# Designing a minibinder against tail completion protein gp17 (*Amycolatopsis*)

Target sequence: MILEHHDAIRALLAPLPFYDGQVPAKPTYPYRVVYFDTGTESGTKLEGSSDRAEFRFQITSVAESPQGVAIVADAARSKLIDATPVVPGRVCTRIDHETAIPVRANEEVTNPNTDLHPMYAVDTYHFSSFAG

Starting binder: SEEEEYKETMKLWFEEVLDYLKRRKKKNGGKLSKSELKDFLSFISSLLKNFGKNGDFYFVIPKQ

Co-folded model of the target and the binder:
């Protein structure tokens, strides 16, 4: 069940480039990485159970300027906000943007190719999934 | 090949930036500001320098 929801998010992001939870040791800027949480399940109603799951995932957007981070993050937001994941046998809600961690820099690091510091922001997204 | 994967990745980033400009232009009533154009050019310059590859200095952002 987790894998099918993760696959649906990857499909919504296409064709945007991204790393899936694993950033290589020497990534090229810019990049984005998706961290998909395992989710939570509940199935209890007043008179029985329902198959309900809640999923959250984070996208970290990395670039060498605040404007670059905004560009990278905006592309993912444009694919995800209010989109509905398609998971066979499930009814998903529209994805909603829960939180953002403001753009931050690692000022101790300078890319010698550009003489710039890498900067990043983190966006958290959420949706619910119900048995169809 | 590595070269073909590099070119495809570059193409995808260029398409992403063009789509960003399209969304900004639509939001601004058909125009881009001087500041938005400068931001675009700066991003393209950074993209070309990084994918042109001269050195191996990297920063990996951990999960929050």
């Amino acid at each position: 069940m987790i894998l099918e929801h993760h696959d649906a998010i990857r499909a919504l992001l296409a064709p945007l480039p991204f790393y899936d939870g694993q950033v290589p040791a020497k990534p090229t800027y810019p990049y984005r990485v998706v961290y998909f949480d395992t989710g939570t399940e509940s199935g209890t109603k007043l008179e029985g159970s329902s198959d309900r799951a809640e999923f959250r995932f984070q996208i970290t957007s990395v670039a060498e300027s605040p404007q670059g981070v905004a560009i990278v993050a905006d592309a993912a937001r444009s694919k995800l906000i209010d989109a509905t994941p398609v998971v066979p046998g499930r009814v998903c809600t529209r994805i909603d943007h829960e939180t953002a961690i403001p753009v931050r820099a690692n000022e101790e690091v300078t890319n010698p190719n550009t003489d710039l510091h890498p900067m990043y922001a983190v966006d958290t997204y959420h949706f619910s999934s119900f048995a169809g | 090949s590595e070269e073909e994967e590099y070119k495809e990745t570059m193409k995808l980033w260029f398409e992403e930036v063009l789509d960003y400009l399209k969304r900004r232009k639509k939001k601004n009533g058909g125009k881009l500001s001087k500041s938005e154009l400068k931001d675009f050019l700066s991003f393209i310059s950074s993209l070309l320098k990084n994918f042109g590859k001269n050195g191996d200095f990297y920063f990996v952002i951990p999960k929050q």

All structures and binding effects here were computed with a model; nothing was measured.

## Helix 1

The first variant carried L12N. In the starting design, the binder's L12 lay against the target's P15 and P17. Binding was predicted to be essentially unaffected by the change, so the starting design stayed the best so far. N12 still rested on both prolines and its side chain added an H-bond to the backbone of P15. That polar contact may have made up for the lost greasy surface.

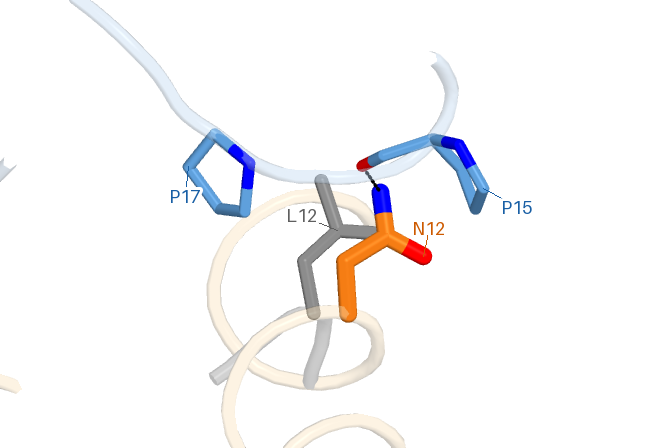
Close-up of L12N, with the old side chain in gray, the new one in orange and the target's P15 and P17 in blue. Throughout, dashed lines are the polar contacts of just the one model drawn; the description keeps to bonds found in a majority of the models.

The next variant was E16S. The binder's E16 formed a salt bridge with the target's R32 and rested on L16 and A75. Binding to the target under E16S was predicted to be severely impaired, and the change was dropped. The model gave no pose it trusted for the variant. Serine is short and uncharged, so it probably could not replace the salt bridge.

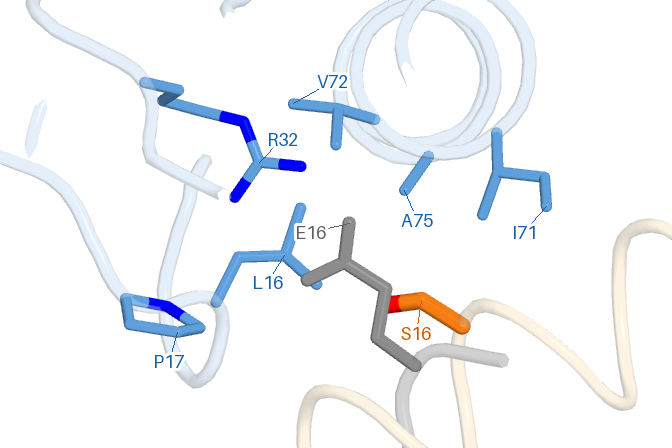
Close-up of E16S, with the target's L16, P17, R32, I71, V72 and A75.

T9V changed a helix 1 residue with no lasting contact to the target. The interaction between the target and this variant was predicted to benefit plainly, and T9V was carried forward. V9 made no lasting contact either. The new H-bonds were in a binder loop, from the backbone of G55 to the target's T28 and from the backbone of D56 to Y19 and T28. The contacts don't show how a change at position 9 would produce them.

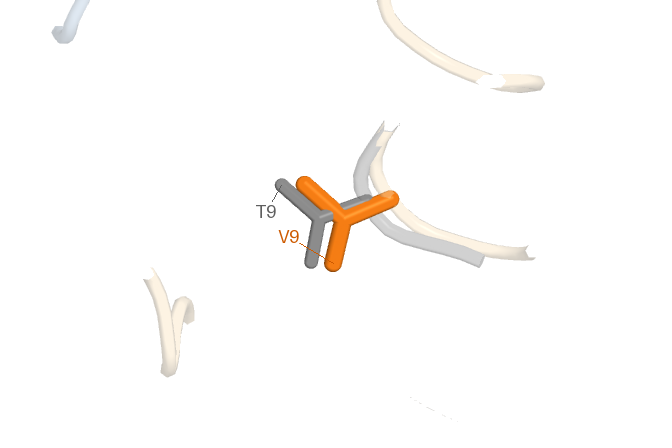
Close-up of T9V, where no target residue is close enough to be drawn.

## The C-terminal loop

I61M was made next, on the design now carrying T9V. The binder's I61 only grazed the target's P15 and P17. Binding with I61M was predicted to worsen, and I61 was kept. M61 brushed F18 instead, while F51 lost its contact with T28, and the G55 and D56 backbone H-bonds to T28 and Y19 disappeared. Methionine is longer and more flexible than isoleucine, which may have suited this spot less well.

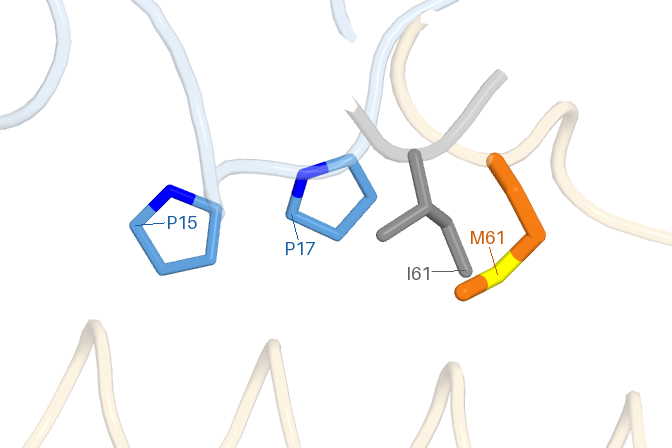
Close-up of I61M, with the target's P15 and P17.

F59Y/V60K altered two neighbors. F59 lay against the target's P17, F18, Y19 and Y31, while V60 rested on F18 and paired with it backbone to backbone. The variant's predicted annotation was affinity-reducing, and neither change was kept. Y59 now touched R10 and F18 and took over the backbone pairing, but K60 had no lasting contact. Putting a charge where a greasy side chain had met F18 is a likely part of the cost, though the pair can't be separated.

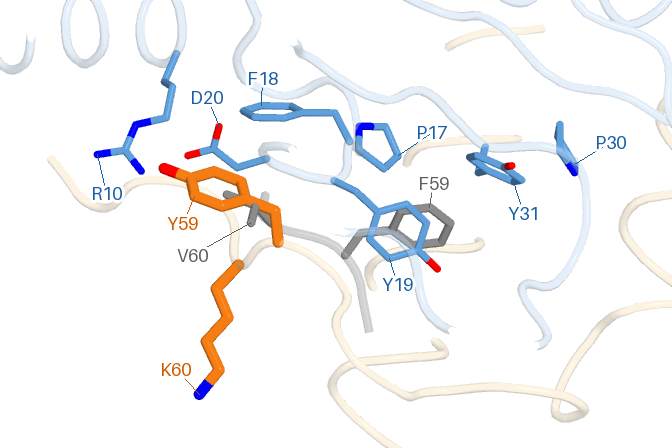
Close-up of F59Y/V60K, with the target's R10, P17, F18, Y19, D20, P30 and Y31.

## Helix 1 beside D74 and S78

Here R23E was examined. The binder's R23 formed a salt bridge with the target's D74 and both H-bonded to and rested on S78. Binding was predicted to be greatly diminished by the change, so R23 stayed. No trustworthy pose came out of the model. Glutamate reverses the charge, and would be expected to repel D74 rather than pair with it.

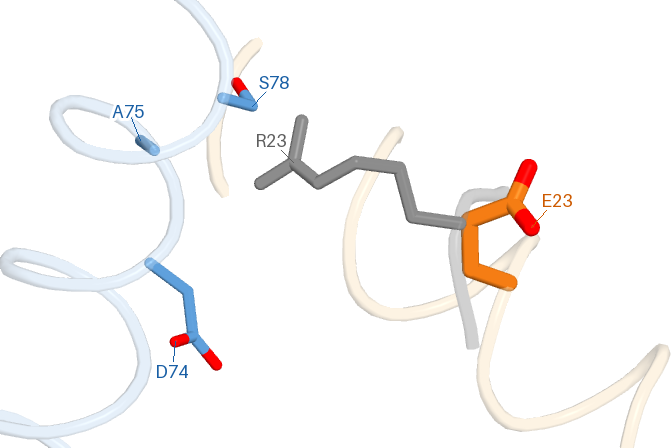
Close-up of R23E, with the target's D74, A75 and S78.

Y20W/Y58F paired a helix 1 change with one in the loop. Y20 lay against the target's I71 and D74, and Y58 brushed Y19. Binding to the target under Y20W/Y58F was predicted to be improved, and both changes were carried forward. W20 and F58 met the same target residues as before, while the G55 backbone H-bond to T28 was lost. Tryptophan's larger aromatic surface may have helped, but the two changes weren't tested apart.

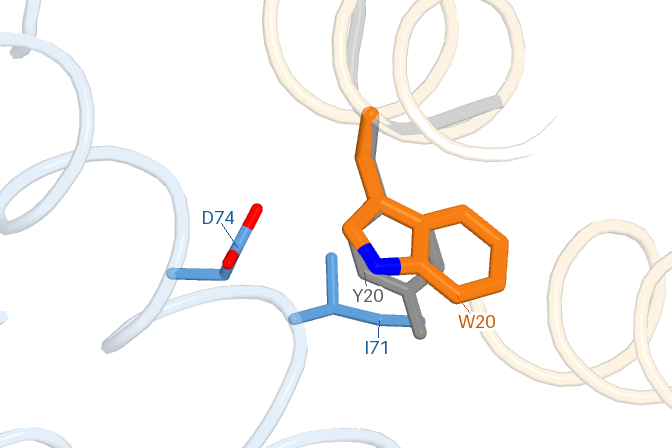
Close-up of Y20W, with the target's I71 and D74.

V17A shortened a helix 1 side chain that rested on the target's I71. The interaction between the target and this variant was predicted to benefit, making it the best design so far. A17 no longer held a lasting contact, but R23 gained an H-bond to S78. The smaller side chain may have let the helix settle better, though the contacts only hint at this.

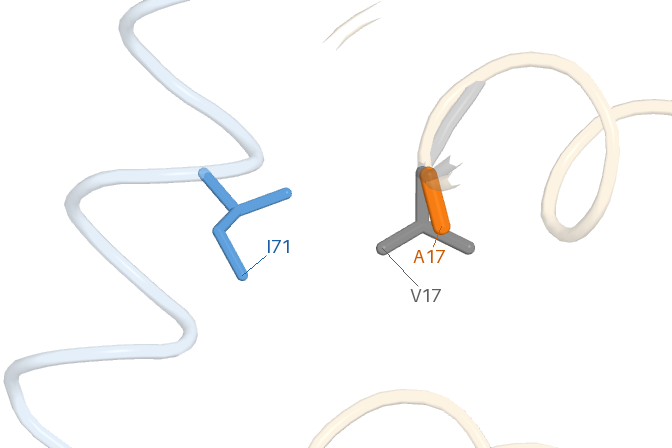
Close-up of V17A, with the target's I71.

## Positions 16, 56, 61 and 63

E16D/K63I came next. E16 still held the target's R32 in a salt bridge and rested on L16 and A75, while K63 brushed A14. Binding with E16D/K63I was predicted to worsen sharply, and neither change was kept. D16 preserved the salt bridge and the contact with L16 but lost A75. I63 moved onto R10 and F18, and V60 lost its backbone pairing with F18. Since the salt bridge survived, its loss can't be the reason; this variant alone doesn't say which change did the harm.

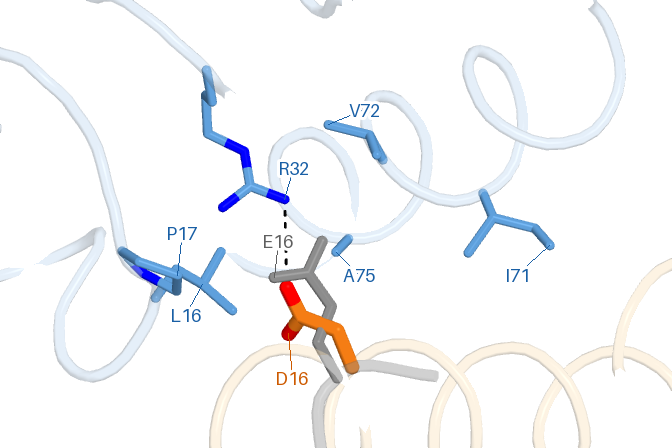
Close-up of E16D, with the target's L16, P17, R32, I71, V72 and A75.

W13F/E16D/D56E joined three changes. W13 spread over the target's P17, P30, Y31, R32 and V72. E16 kept the contacts described above, and D56 rested on P24 and H-bonded to Y19 through its backbone. The predicted annotation was affinity-enhancing, and all three changes were carried forward. F13 kept only P17 and P30, D16 kept R32 and A75, and E56 stayed on P24 while pairing by backbone with K26 and T28. N50 gained a backbone H-bond to N113 and a contact with E64. The new loop contacts may outweigh those lost at position 13, but no single change can take the credit.

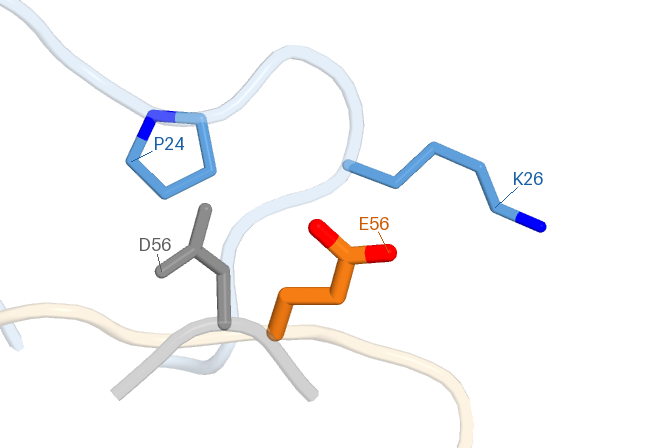
Close-up of D56E, with the target's P24 and K26.

I61M was then tried again, on this new background, where I61 rested on the target's P17. Binding was predicted to be greatly diminished by it, and I61 stayed. M61 held no lasting contact, and N50 lost its backbone H-bond to N113, though its side chain formed another. V9 moved onto P17 and F13 onto V72. The loss of a compact greasy contact with P17 is the simplest explanation.

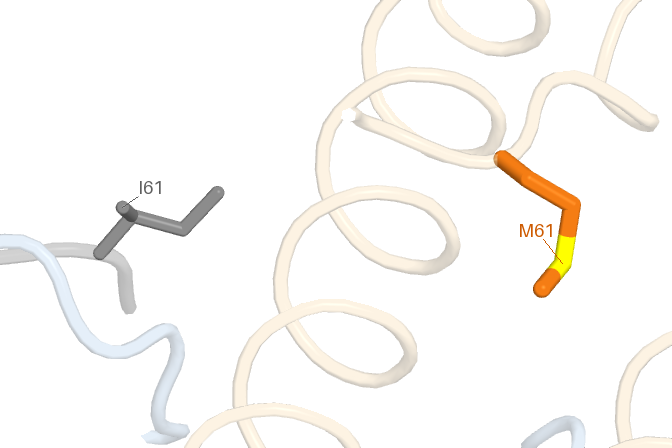
Close-up of I61M, with the old binder laid onto the new pose and no target residue close enough to be drawn.

## From D74 and S78 to the N113 loop

R23K kept the positive charge at a position where R23 bridged the target's D74 and both H-bonded to and touched S78. Binding to the target under R23K was predicted to be severely impaired, and the arginine was retained. K23 kept only the H-bond to S78. Lysine has a smaller charged group than arginine, and probably could not cover both D74 and S78 as well.

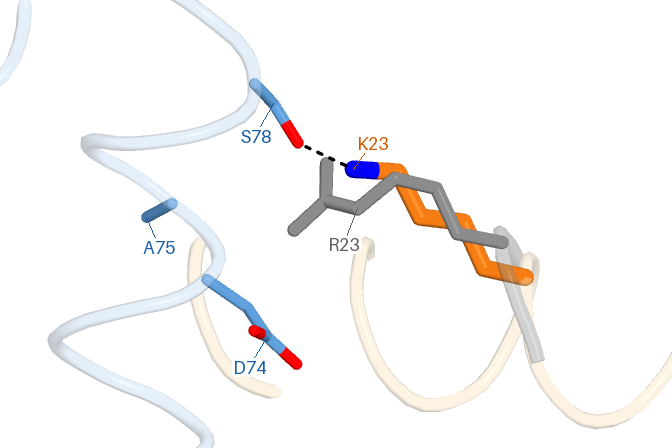
Close-up of R23K, with the target's D74, A75 and S78.

E36S/K63I changed a helix 2 residue with no lasting contact and a loop lysine that grazed the target's A14. The interaction between the target and this variant was predicted to suffer badly, and the best design so far was unchanged. Neither S36 nor I63 made a lasting contact. Both changes removed a charge, but the contacts don't explain so large a loss.

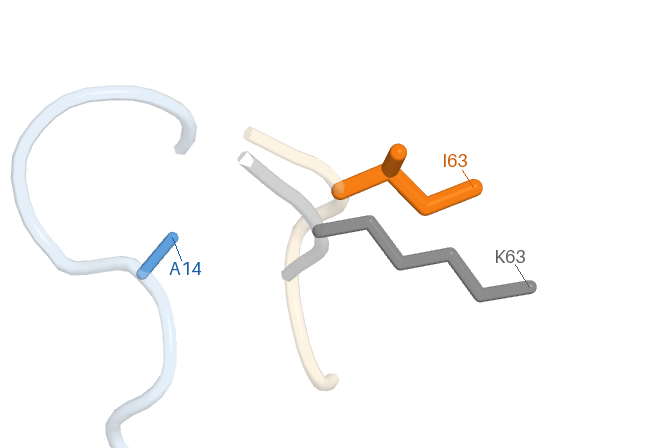
Close-up of K63I, with the target's A14.

L18I/N54D/Q64N touched three regions. L18 had no lasting contact, N54 H-bonded to the target's N113 and rested on P112, and Q64 brushed A14. Binding with these changes was predicted to worsen, and none was kept. I18 remained without contact, D54 lost both of its partners, and N64 grazed A14 and P15. N50 also let go of N113 and E64. Losing the polar contacts around N113 may have contributed, but the three changes weren't separated.

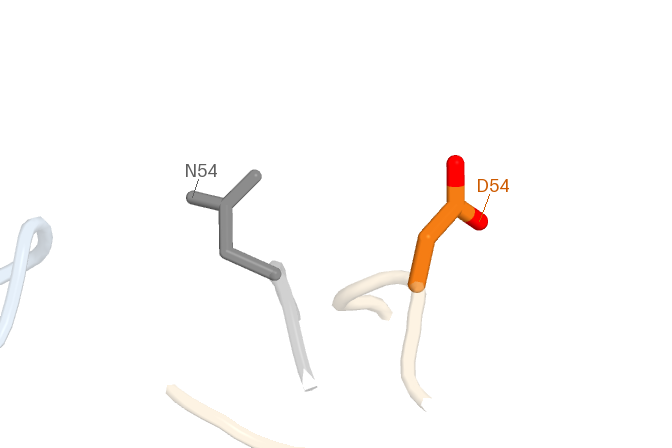
Close-up of N54D, with the old binder laid onto the new pose and no target residue close enough to be drawn.

R23K/K53A/K63I combined three lysine or arginine positions. R23 had its usual contacts with the target's D74 and S78, K53 H-bonded through its backbone to N113 and rested on it, and K63 brushed A14. The predicted annotation was strongly affinity-reducing, and the variant was set aside. K23 kept the salt bridge and the H-bond but no longer rested on S78, and A53 and I63 had no lasting contacts. Positive charge at position 23 was therefore not enough to rescue this combination.

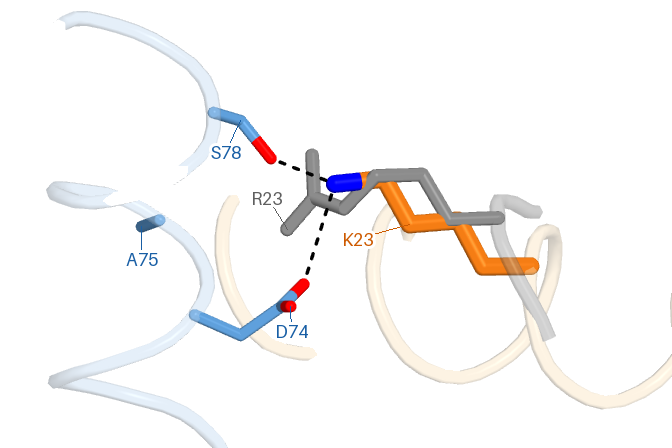
Close-up of R23K, with the target's D74, A75 and S78.

## The two ends of the binder

Here Y6A/I61M/Q64N was examined. Y6 had no lasting contact, I61 rested on the target's P17, and Q64 brushed A14. Binding was predicted to be diminished by the changes, and none was carried forward. A6, M61 and N64 all lacked lasting contacts, and N50 again lost N113. The missing greasy contact at P17 is a plausible cause, though a shared one.

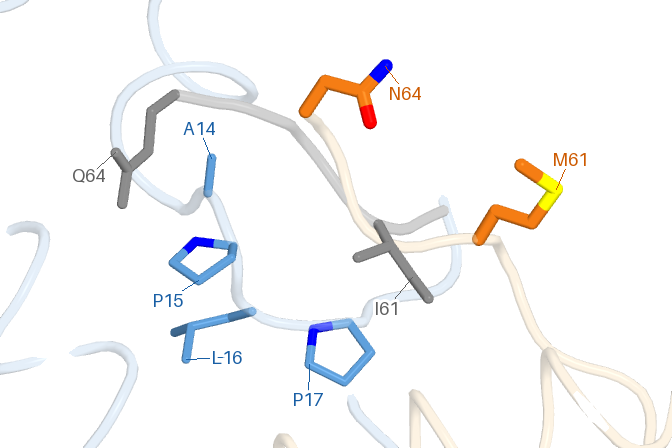
Close-up of I61M/Q64N, with the target's A14, P15, L16 and P17.

E8L replaced a charged helix 1 residue that made no lasting contact. Binding to the target under E8L was predicted to be severely impaired, and E8 was kept. L8 touched nothing steadily either. Farther away, N50 lost its backbone H-bond to N113, E56 its backbone pairing with T28, and F58 its contact with Q22. The contacts don't say why a change at position 8 would matter so much.

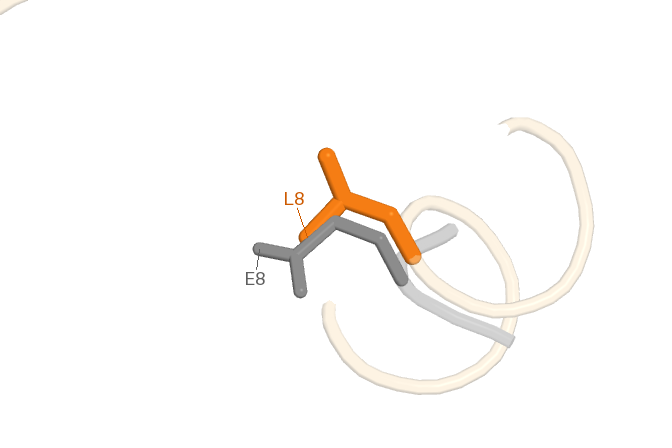
Close-up of E8L, where no target residue is close enough to be drawn.

R23K/K53A/Q64N again altered R23, which held the target's D74 and S78, K53, which met N113, and Q64, which grazed A14. The interaction between the target and this variant was predicted to suffer badly, so it was not kept. K23 retained only its H-bond to S78, while A53 and N64 had no lasting contacts. The weaker hold on D74 and S78 probably contributed.

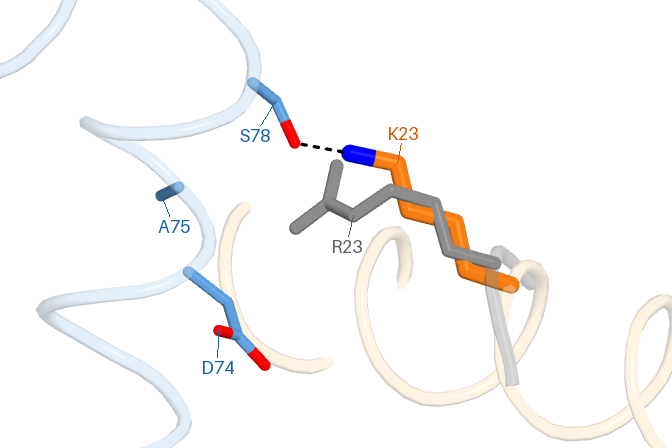
Close-up of R23K, with the target's D74, A75 and S78.

K63I was also made alone, replacing the lysine that grazed the target's A14. Binding with K63I was predicted to worsen sharply, and K63 stayed. I63 had no lasting contact, and N50 lost N113 and E64. The change swaps a charge for a greasy side chain, but such a light contact doesn't account for the size of the effect.

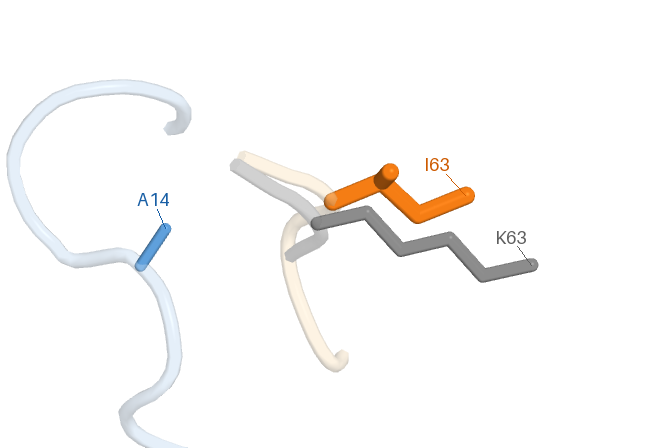
Close-up of K63I, with the target's A14.

## The final design

The best design overall was the W13F/E16D/D56E variant, which also carried T9V, Y20W, Y58F and V17A. It was predicted to bind far better than the starting design.

Final binder: SEEEEYKEVMKLFFEDALDWLKRRKKKNGGKLSKSELKDFLSFISSLLKNFGKNGEFFFVIPKQ

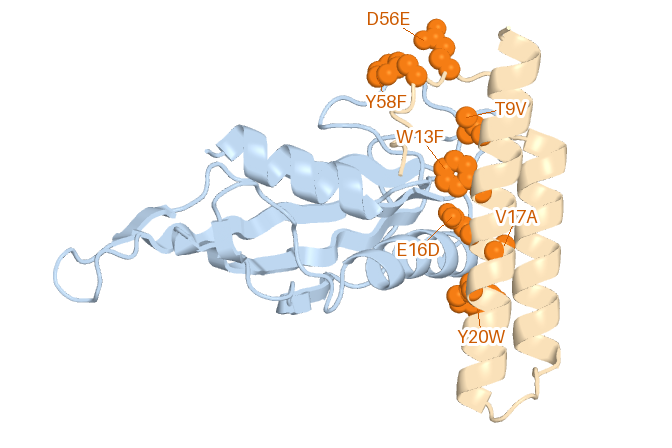
The whole final complex, with the target in pale blue, the binder in pale orange and the side chains that differ from the start as orange spheres.

## What this target wants from a binder

The predictions favor an arginine at position 23, facing the target's D74 and S78. Glutamate and lysine were both predicted to be far worse, and lysine fell short even when it kept the salt bridge. Position 16 favors an acid to pair with R32. Aspartate was accepted in the final combination, while serine was strongly disfavored.

Around P17 and F18, the predictions favor greasy side chains. I61 outscored methionine each time, and F59 and V60 are best left alone, although those two were only changed together. Position 12 is more forgiving, with leucine and asparagine predicted about equal. Aromatics suit positions 13, 20 and 58, but F13, W20 and F58 each arrived alongside other changes.

Small or greasy residues did well at positions 9 and 17, where T9V and V17A each helped alone. Near N113, keeping N54 and K53 is the cautious choice, since both were changed only in combinations that lost. F43 against P30, G68, I71 and V72, and N50 near E64 and N113, also carry contacts, but neither was varied.

The main things to avoid are losing the charge at 16 or the arginine at 23, and putting greasy residues at 8 or 63. E8L and K63I were each predicted to be very costly alone, even though the original residues touched little or nothing. A position without an obvious contact is not necessarily free to change.